Interviewer: The target is a DUF7674 family protein from Sphingobacterium, possibly just one domain of it.

Target sequence: MKEEFLDEDYRDSITFQMGRFKRFIQQAIAKNDLNAFDVMVDFLTKNLPLVDKRVQNAVYLSFLGKLDFSENPDLKKRLGQHLGEAYTDIENYNNSPRNNRGTE

Starting binder: MIEELRRLLRKLIEKAEKENNVPIAGQVPFLKIIVDDIERRAREAAGRSPDNIDEFLDERDRETLERIRALAEALEEYFKRLQ

In silico complex, binder last:
């Protein structure tokens, strides 16, 4: 049985690669590079189902939810239906103090 | 097959870092995530004797690795044209 605390190699590999992936897309957002953004979005949409749910959740929470569209907000519309809905759900969850504490 | 693909993707990651301002190069890190996840699944199916985990790939994962290899080769060709 492997030590749980020594999982840094696995965490660093996934976290590190996800950070690299995010940086490339964030650069496309910052430059308003529609072609590069669309290519990356299409790639993600087609290939996200190829990983298990744990990795998918990490992509949603640690990558998709952390994209910054403030420089070019219209690019949010180009995420497509699946990723766009997921982004909006994360954005609503994070920006709703009442939902963070539960219901009224 | 998995080990050879991992070596190819590692080389491509290094090339992608040198081409830092090419957004398409960002695909390589995610391809590595997919391959690592497939390897984990195959190792779990193989148990503690992972001498040849390729035999424990299911059909879907085998097809996925074939697609990833083709994509990695296309990206390698793309990087050559950027030089």
């Amino acid at each position: 049985m492997k030590e749980e605390f020594l999982d840094e190699d696995y965490r660093d590999s996934i976290t590190f690669q996800m950070g690299r992936f995010k940086r490339f897309i964030q650069q496309a957002i910052a430059k308003n590079d529609l072609n590069a953004f669309d290519v990356m979005v299409d790639f993600l949409t087609k290939n996200l189902p190829l990983v298990d749910k744990r990795v998918q959740n990490a992509v949603y929470l640690s990558f998709l939810g952390k994209l910054d569209f403030s420089e070019n907000p219209d690019l949010k519309k180009r995420l497509g239906q699946h990723l766009g809905e997921a982004y909006t759900d994360i954005e609503n969850y994070n920006n709703s103090p009442r939902n963070n504490r539960g219901t009224e | 097959m998995i080990e050879e693909l991992r070596r190819l993707l590692r080389k491509l990651i290094e090339k992608a870092e040198k081409e830092n301002n090419v957004p398409i190069a960002g695909q390589v890190p995610f391809l590595k995530i997919i391959v690592d996840d497939i390897e984990r699944r195959a190792r779990e199916a193989a148990g503690r004797s992972p001498d040849n985990i390729d035999e424990f790939l299911d059909e879907r994962d085998r097809e996925t690795l074939e697609r990833i290899r083709a994509l990695a080769e296309a990206l390698e060709e793309y990087f050559k044209r950027l030089q």

Designer: All structures and outcomes here are computed predictions, untested by experiment.

Interviewer: Consider Gln27→Arg, Ile33→Val and Asp37→Asn in the binder's second helix. Do they raise, lower or preserve predicted binding?

Designer: They raise it, and this becomes the template, the design that further substitutions build on. Asp37 sits near the like charge of target Asp52. Neutral Asn37 hydrogen-bonds to Asp52 and target Tyr10, plausibly relieving repulsion, though the credit is shared. Arg27 keeps its contact with target Phe43, while Val33 keeps target Gln17 but loses Met18.

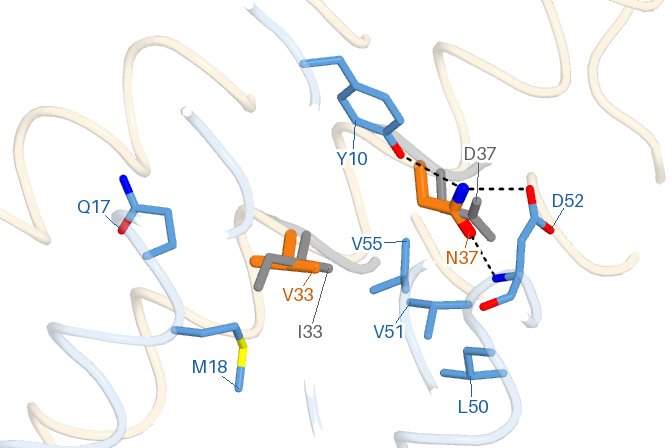
Asp37→Asn and Ile33→Val near target Tyr10, Gln17 and Asp52, with old side chains gray, new ones orange and target residues blue. Only one of the repeated predictions is pictured each time, with dashes for its possible hydrogen bonds; the description keeps to bonds found in a majority of the models.

Interviewer: Tighter or looser after Val22→Phe, Pro23→Val and Gly47→Ala?

Designer: Looser, in the prediction. Phe22 adds target Ala36 to its contact with Phe24, but Val23 only grazes Ala36, where proline rests on both Ala36 and Val39. Position 47, in a loop, makes no lasting contact.

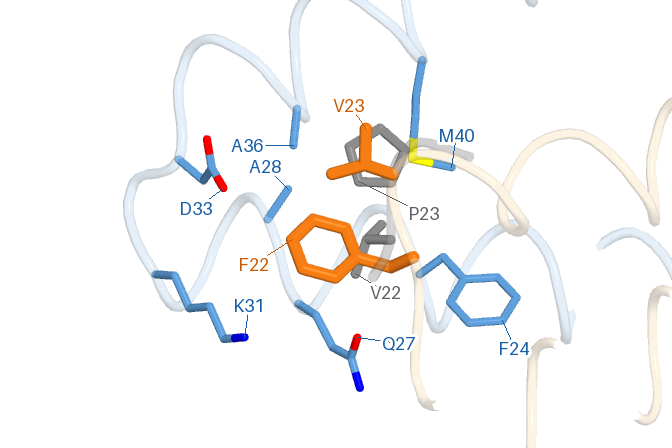
Val22→Phe and Pro23→Val beside target Phe24 and Ala36.

Interviewer: Rank Leu31→Ile with Arg40→Val against the template.

Designer: Their predicted binding looks equivalent, so the template stays. Ile31 meets target Phe43 as leucine does. Val40 still touches target Tyr10 but gives up the salt bridge to Asp7, which seems dispensable.

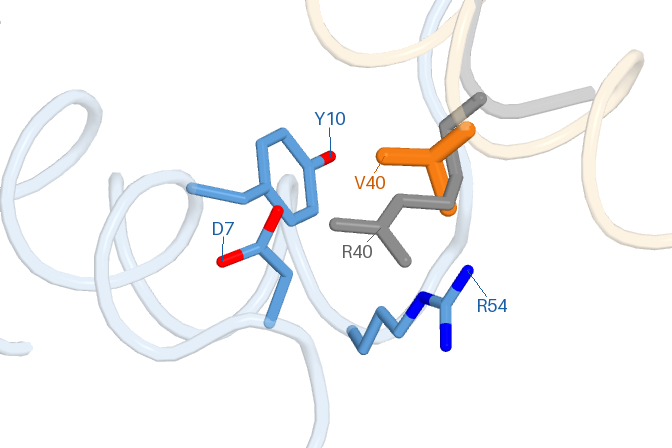
Arg40→Val near target Asp7 and Tyr10.

Interviewer: Does the variant with Glu17→Asn and Arg27→Leu lose affinity?

Designer: Yes, the predicted loss is large, and no reliable pose emerges. Glu17, in the first helix, forms salt bridges with target Arg20 and Arg23, which neutral asparagine cannot replace. That may be the cost, but Arg27 on target Phe43 changes too.

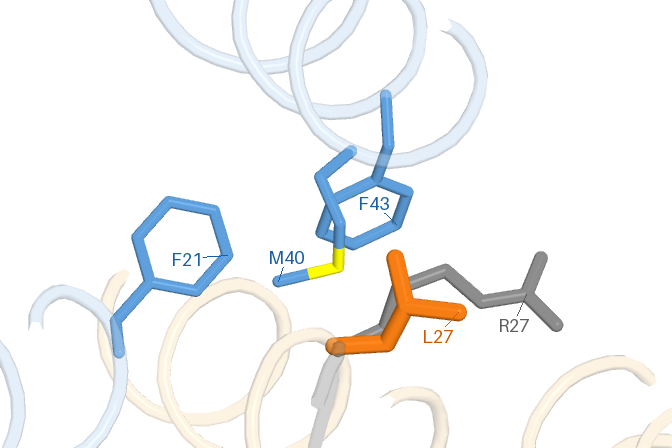
Arg27→Leu near target Phe43, with the variant laid onto the earlier design's pose.

Interviewer: Consider Val22→Ile and Asp36→Leu. What happens to binding?

Designer: It is predicted to rise, making this the new template. Valine touches only target Phe24, whereas the longer Ile22 also reaches Gln27, Ala28 and Ala36. Asp36 just brushes target Tyr10 and Ser13, whereas Leu36 settles against Ser13 and Ile14. Both probably bury more nonpolar surface. Binder Arg6 and Arg10 also gain salt bridges to target Asp12.

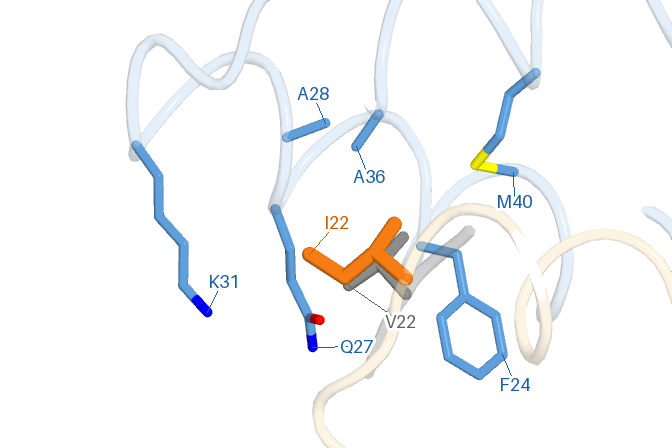
Val22→Ile among target Phe24, Gln27, Ala28 and Ala36.

Interviewer: Tighter or looser with Pro29→Phe and Phe30→Trp?

Designer: Much looser, as modelled. Phe30 nestles among target Met18, Phe21, Phe43, Leu44 and Asn47. Tryptophan keeps those and adds Leu48, Val51 and Val59, while Phe29 loses proline's contact with target Gln17. Despite the wider reach, two bulky neighbors may crowd the interface.

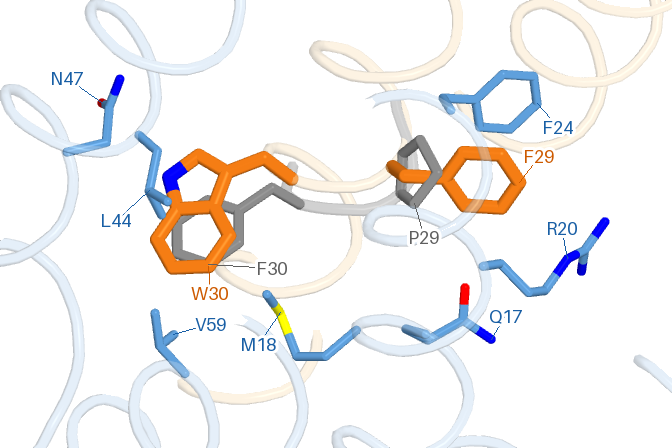
Pro29→Phe and Phe30→Trp near target Met18, Arg20, Phe24 and Leu44.

Interviewer: Which binds more strongly, the template or a variant with Pro29→Ala and Ile38→Leu?

Designer: The variant is predicted stronger and becomes the template. Ala29 keeps target Phe21 and Phe24 while dropping Gln17 and Arg20, and position 38 stays off the target. The contacts don't explain the gain, though alanine and leucine generally suit a helix better than the residues they replace.

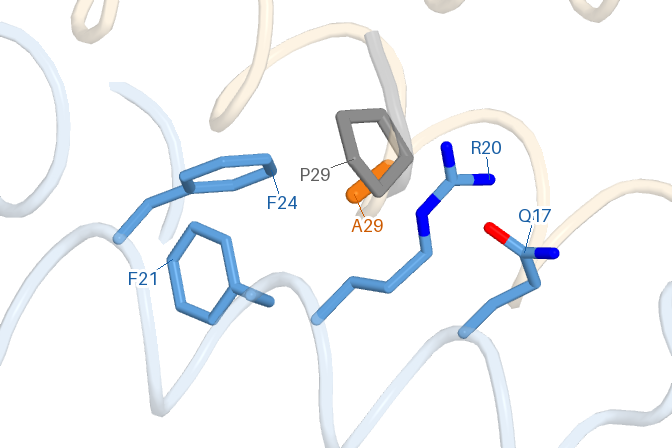
Pro29→Ala facing target Phe21 and Phe24.

Interviewer: Do Val33→Met and Glu44→Gln cost affinity?

Designer: Yes, by the prediction. Met33 trades target Gln17 for Ile14, keeping Met18 and Val55, and binder Ala29 and Phe30 each lose a contact. The longer side chain may unsettle its neighbors. Gln44 also loses glutamate's faint touch on target Arg54.

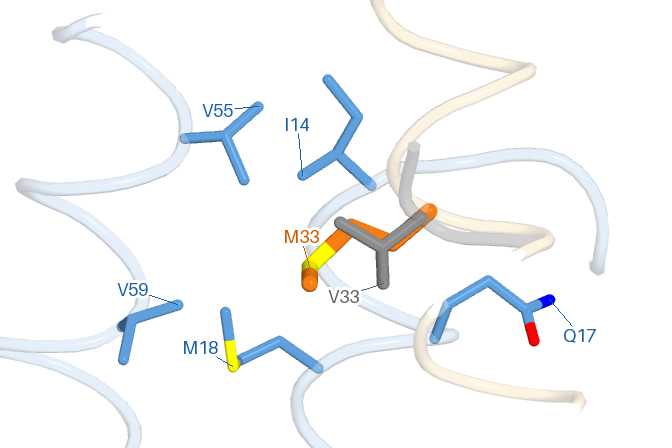
Val33→Met among target Ile14, Gln17, Met18 and Val55.

Interviewer: Consider Pro23→Ala and Thr64→Val. Is binding raised, lowered or preserved?

Designer: Preserved, as computed, so the template stands. Ala23 keeps target Ala36 but loses Val39. Val64, in the third helix, sits more firmly on target Leu50 than threonine does, with no net benefit.

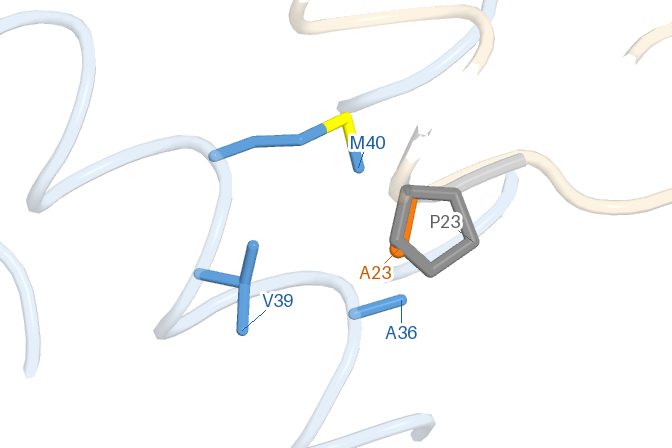
Pro23→Ala near target Ala36 and Val39.

Interviewer: Tighter or looser when Pro23→Ala comes with Gly47→Leu?

Designer: Predicted looser. Ala23 retains both of proline's contacts, and Leu47 stays clear of the target. Since Ala23 is tolerated in the previous round, suspicion falls on the loop, which may need glycine's flexibility.

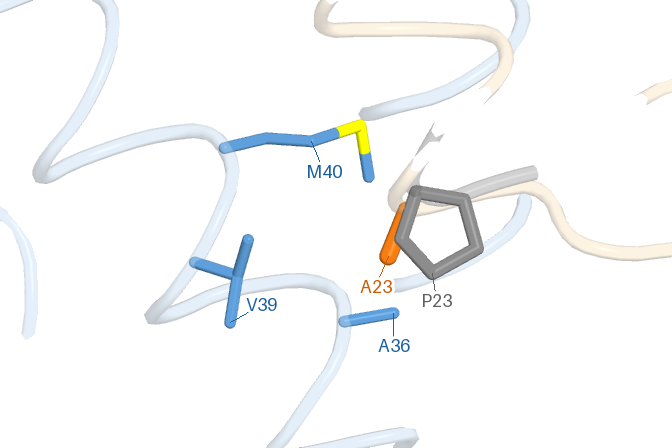
Pro23→Ala beside target Ala36, Val39 and Met40.

Interviewer: Rank Pro23→Ala, Asn52→Gly and Ala70→Lys together against the template.

Designer: They come out level in the prediction, and the template stays. Ala23 again meets target Ala36 and Val39, while binder positions 52 and 70 make no steady contact. Proline looks optional here.

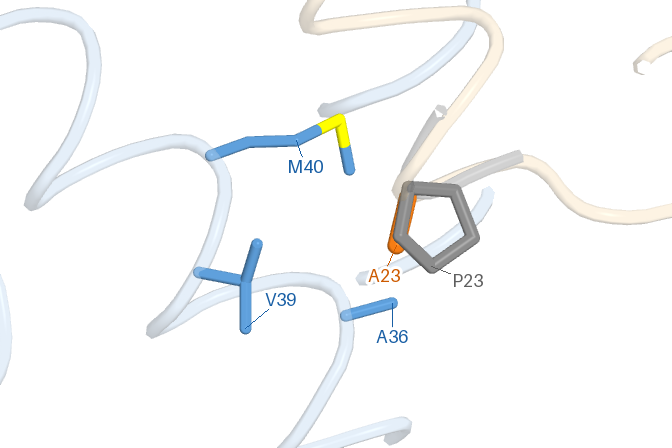
Pro23→Ala with target Ala36 and Val39.

Interviewer: Is affinity lost with Asn20→Gln, Ala29→Tyr and Lys32→Arg?

Designer: Yes, predicted affinity falls. Tyr29 adds contacts with target Gln17 and Arg20. Arg32 keeps lysine's salt bridge to target Asp12 and gains a hydrogen bond to Gln17, while loop position 20 stays off the target. Both variants with an aromatic at 29 fare worse, suggesting limited room, though neither isolates it.

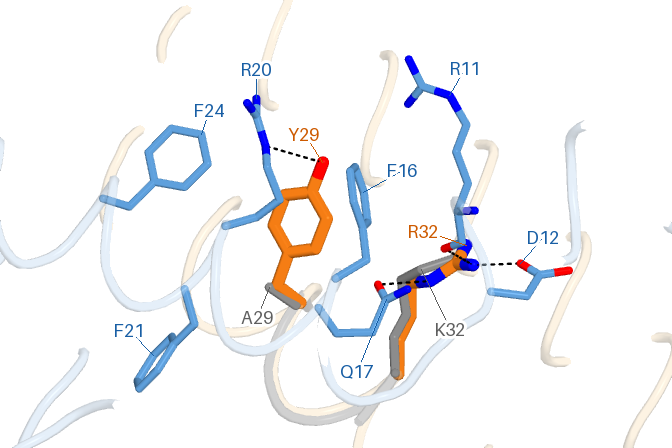
Ala29→Tyr and Lys32→Arg near target Asp12, Gln17 and Phe24.

Interviewer: Consider Ile13→Leu and Ile22→Leu. Which way does binding move?

Designer: It is predicted to hold steady, leaving the template in place. Leu13 adds target Phe24 to its contact with Arg20. Leu22 keeps Phe24 and exchanges Met40 for Gln27, Ala28 and Ala36. Either isomer seems to serve.

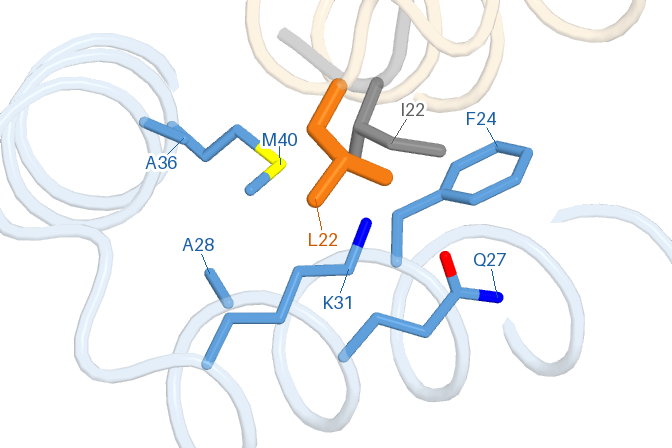
Ile22→Leu near target Phe24, Ala36 and Met40.

Interviewer: Tighter or looser after Phe30→Ser and Arg40→Ile?

Designer: Far looser in the prediction, with no trustworthy bound structure. Small, polar serine cannot fill the phenyl ring's hydrophobic pocket, and isoleucine cannot form Arg40's current salt bridge to target Asp52. Valine at 40 is tolerated on an earlier template, so Ser30 is the likelier cause.

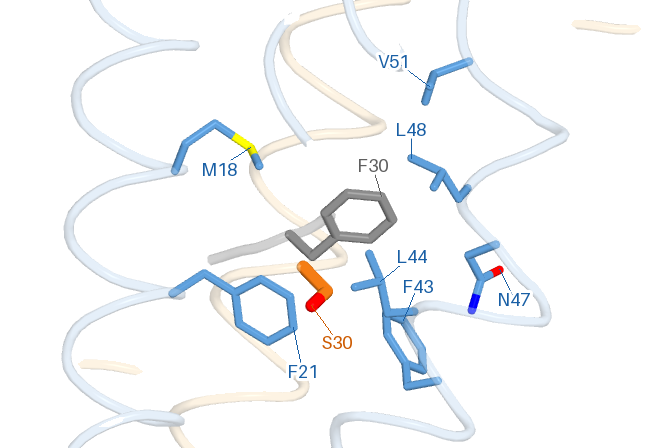
Phe30→Ser facing target Met18, Phe21, Phe43 and Leu44.

Interviewer: How do Phe30→Met and Leu71→Ile rank against the template?

Designer: The template is predicted stronger. Met30 keeps target Phe21, Phe43 and Leu44 but loses Met18 and Asn47, while Ile71, in the third helix, still touches Phe43. A flexible chain probably fills this pocket less well than a flat ring.

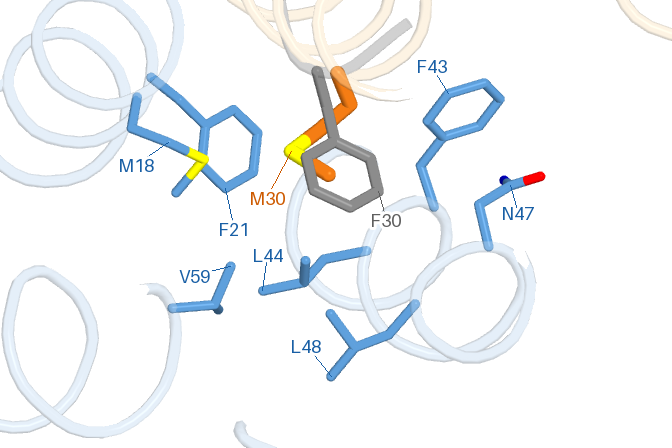
Phe30→Met among target Met18, Phe21, Phe43 and Asn47.

Interviewer: Does the variant with Gly26→Asn and Arg67→Asn lose affinity?

Designer: Yes, heavily as computed, and its placement is uncertain. Gly26 lies just against target Phe21, Phe24 and Met40, so there may be little space for a side chain. The substitution at 67 also removes an arginine resting on target Leu50.

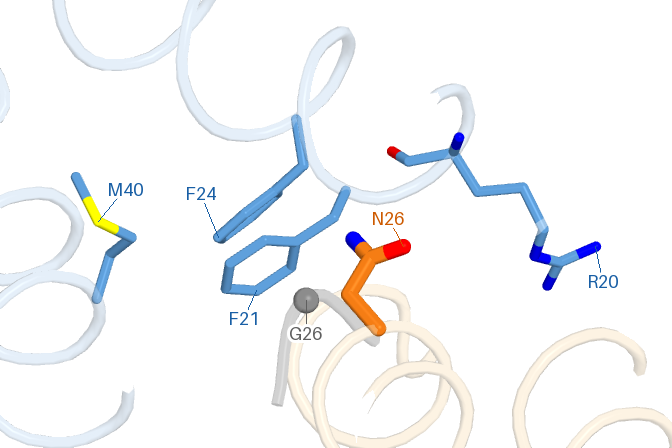
Gly26→Asn near target Phe21, Phe24 and Met40.

Interviewer: Consider Gly26→Leu and Leu36→Trp. Is binding raised, lowered or preserved?

Designer: Sharply lowered, in the prediction. Leu26 contacts target Phe21, Phe24, Met40 and Leu44, but binder Pro23, Arg27 and Ala29 each lose a contact, as though wedged away. Trp36 keeps target Ser13 and Ile14 but loses Asp12, and may share the blame.

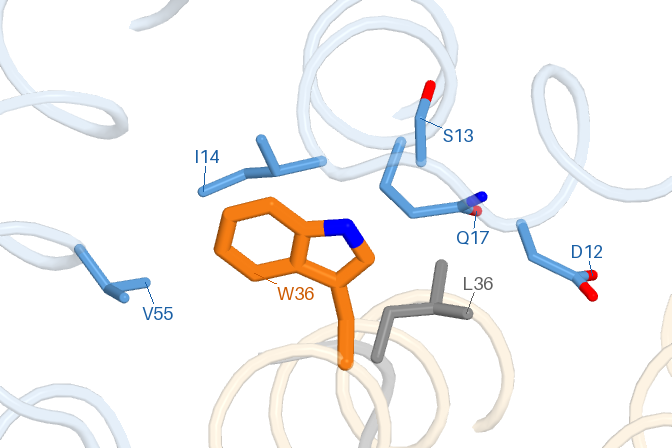
Leu36→Trp beside target Asp12, Ser13 and Ile14.

Interviewer: Tighter or looser with Ile34→Glu and Leu71→Ala?

Designer: Predicted to be much looser. Glu34 still touches target Val51, but puts a charge against a nonpolar side chain. Ala71 no longer reaches target Phe43. Either could be costly.

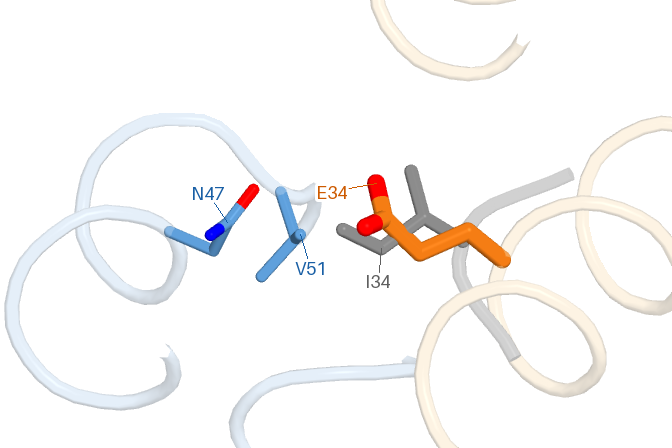
Ile34→Glu near target Asn47 and Val51.

Interviewer: Which design is best overall?

Designer: The template from round seven, carrying Val22→Ile, Gln27→Arg, Pro29→Ala, Ile33→Val, Asp36→Leu, Asp37→Asn and Ile38→Leu. It is predicted to bind far better than the starting design, with a confidently modelled interface.

Its sequence: MIEELRRLLRKLIEKAEKENNIPIAGRVAFLKVIVLNLERRAREAAGRSPDNIDEFLDERDRETLERIRALAEALEEYFKRLQ

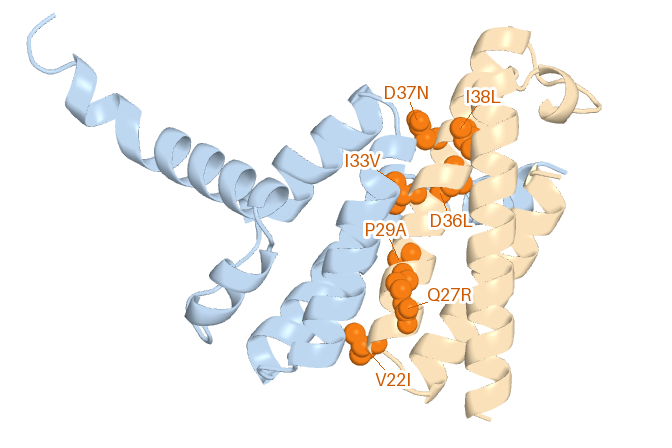
The final complex, with the target pale blue, the binder pale orange and side chains that differ from the start as orange spheres.

Interviewer: What does this target want from a binder?

Designer: The predictions favor a largely nonpolar face on the second helix, centered on Phe30 in the pocket lined by target Met18, Phe21, Phe43 and Leu44. Beside it, they favor glycine at 26 and alanine at 29, against target Phe21 and Phe24. Aliphatic side chains suit binder positions 22, 31, 33, 34, 36 and 71, covering target Phe24, Phe43, Met18, Val51 and Ile14. At the edges, they favor Glu17 opposite target Arg20, a positive charge at 32 near target Asp12, and neutral Asn37 by target Asp52.

They disfavor bulk at 26 or 29, replacing Phe30, a charge at 34 and losing loop Gly47, although these substitutions all come with others, so each lesson is an inference. Extra contacts alone do not ensure better predicted binding.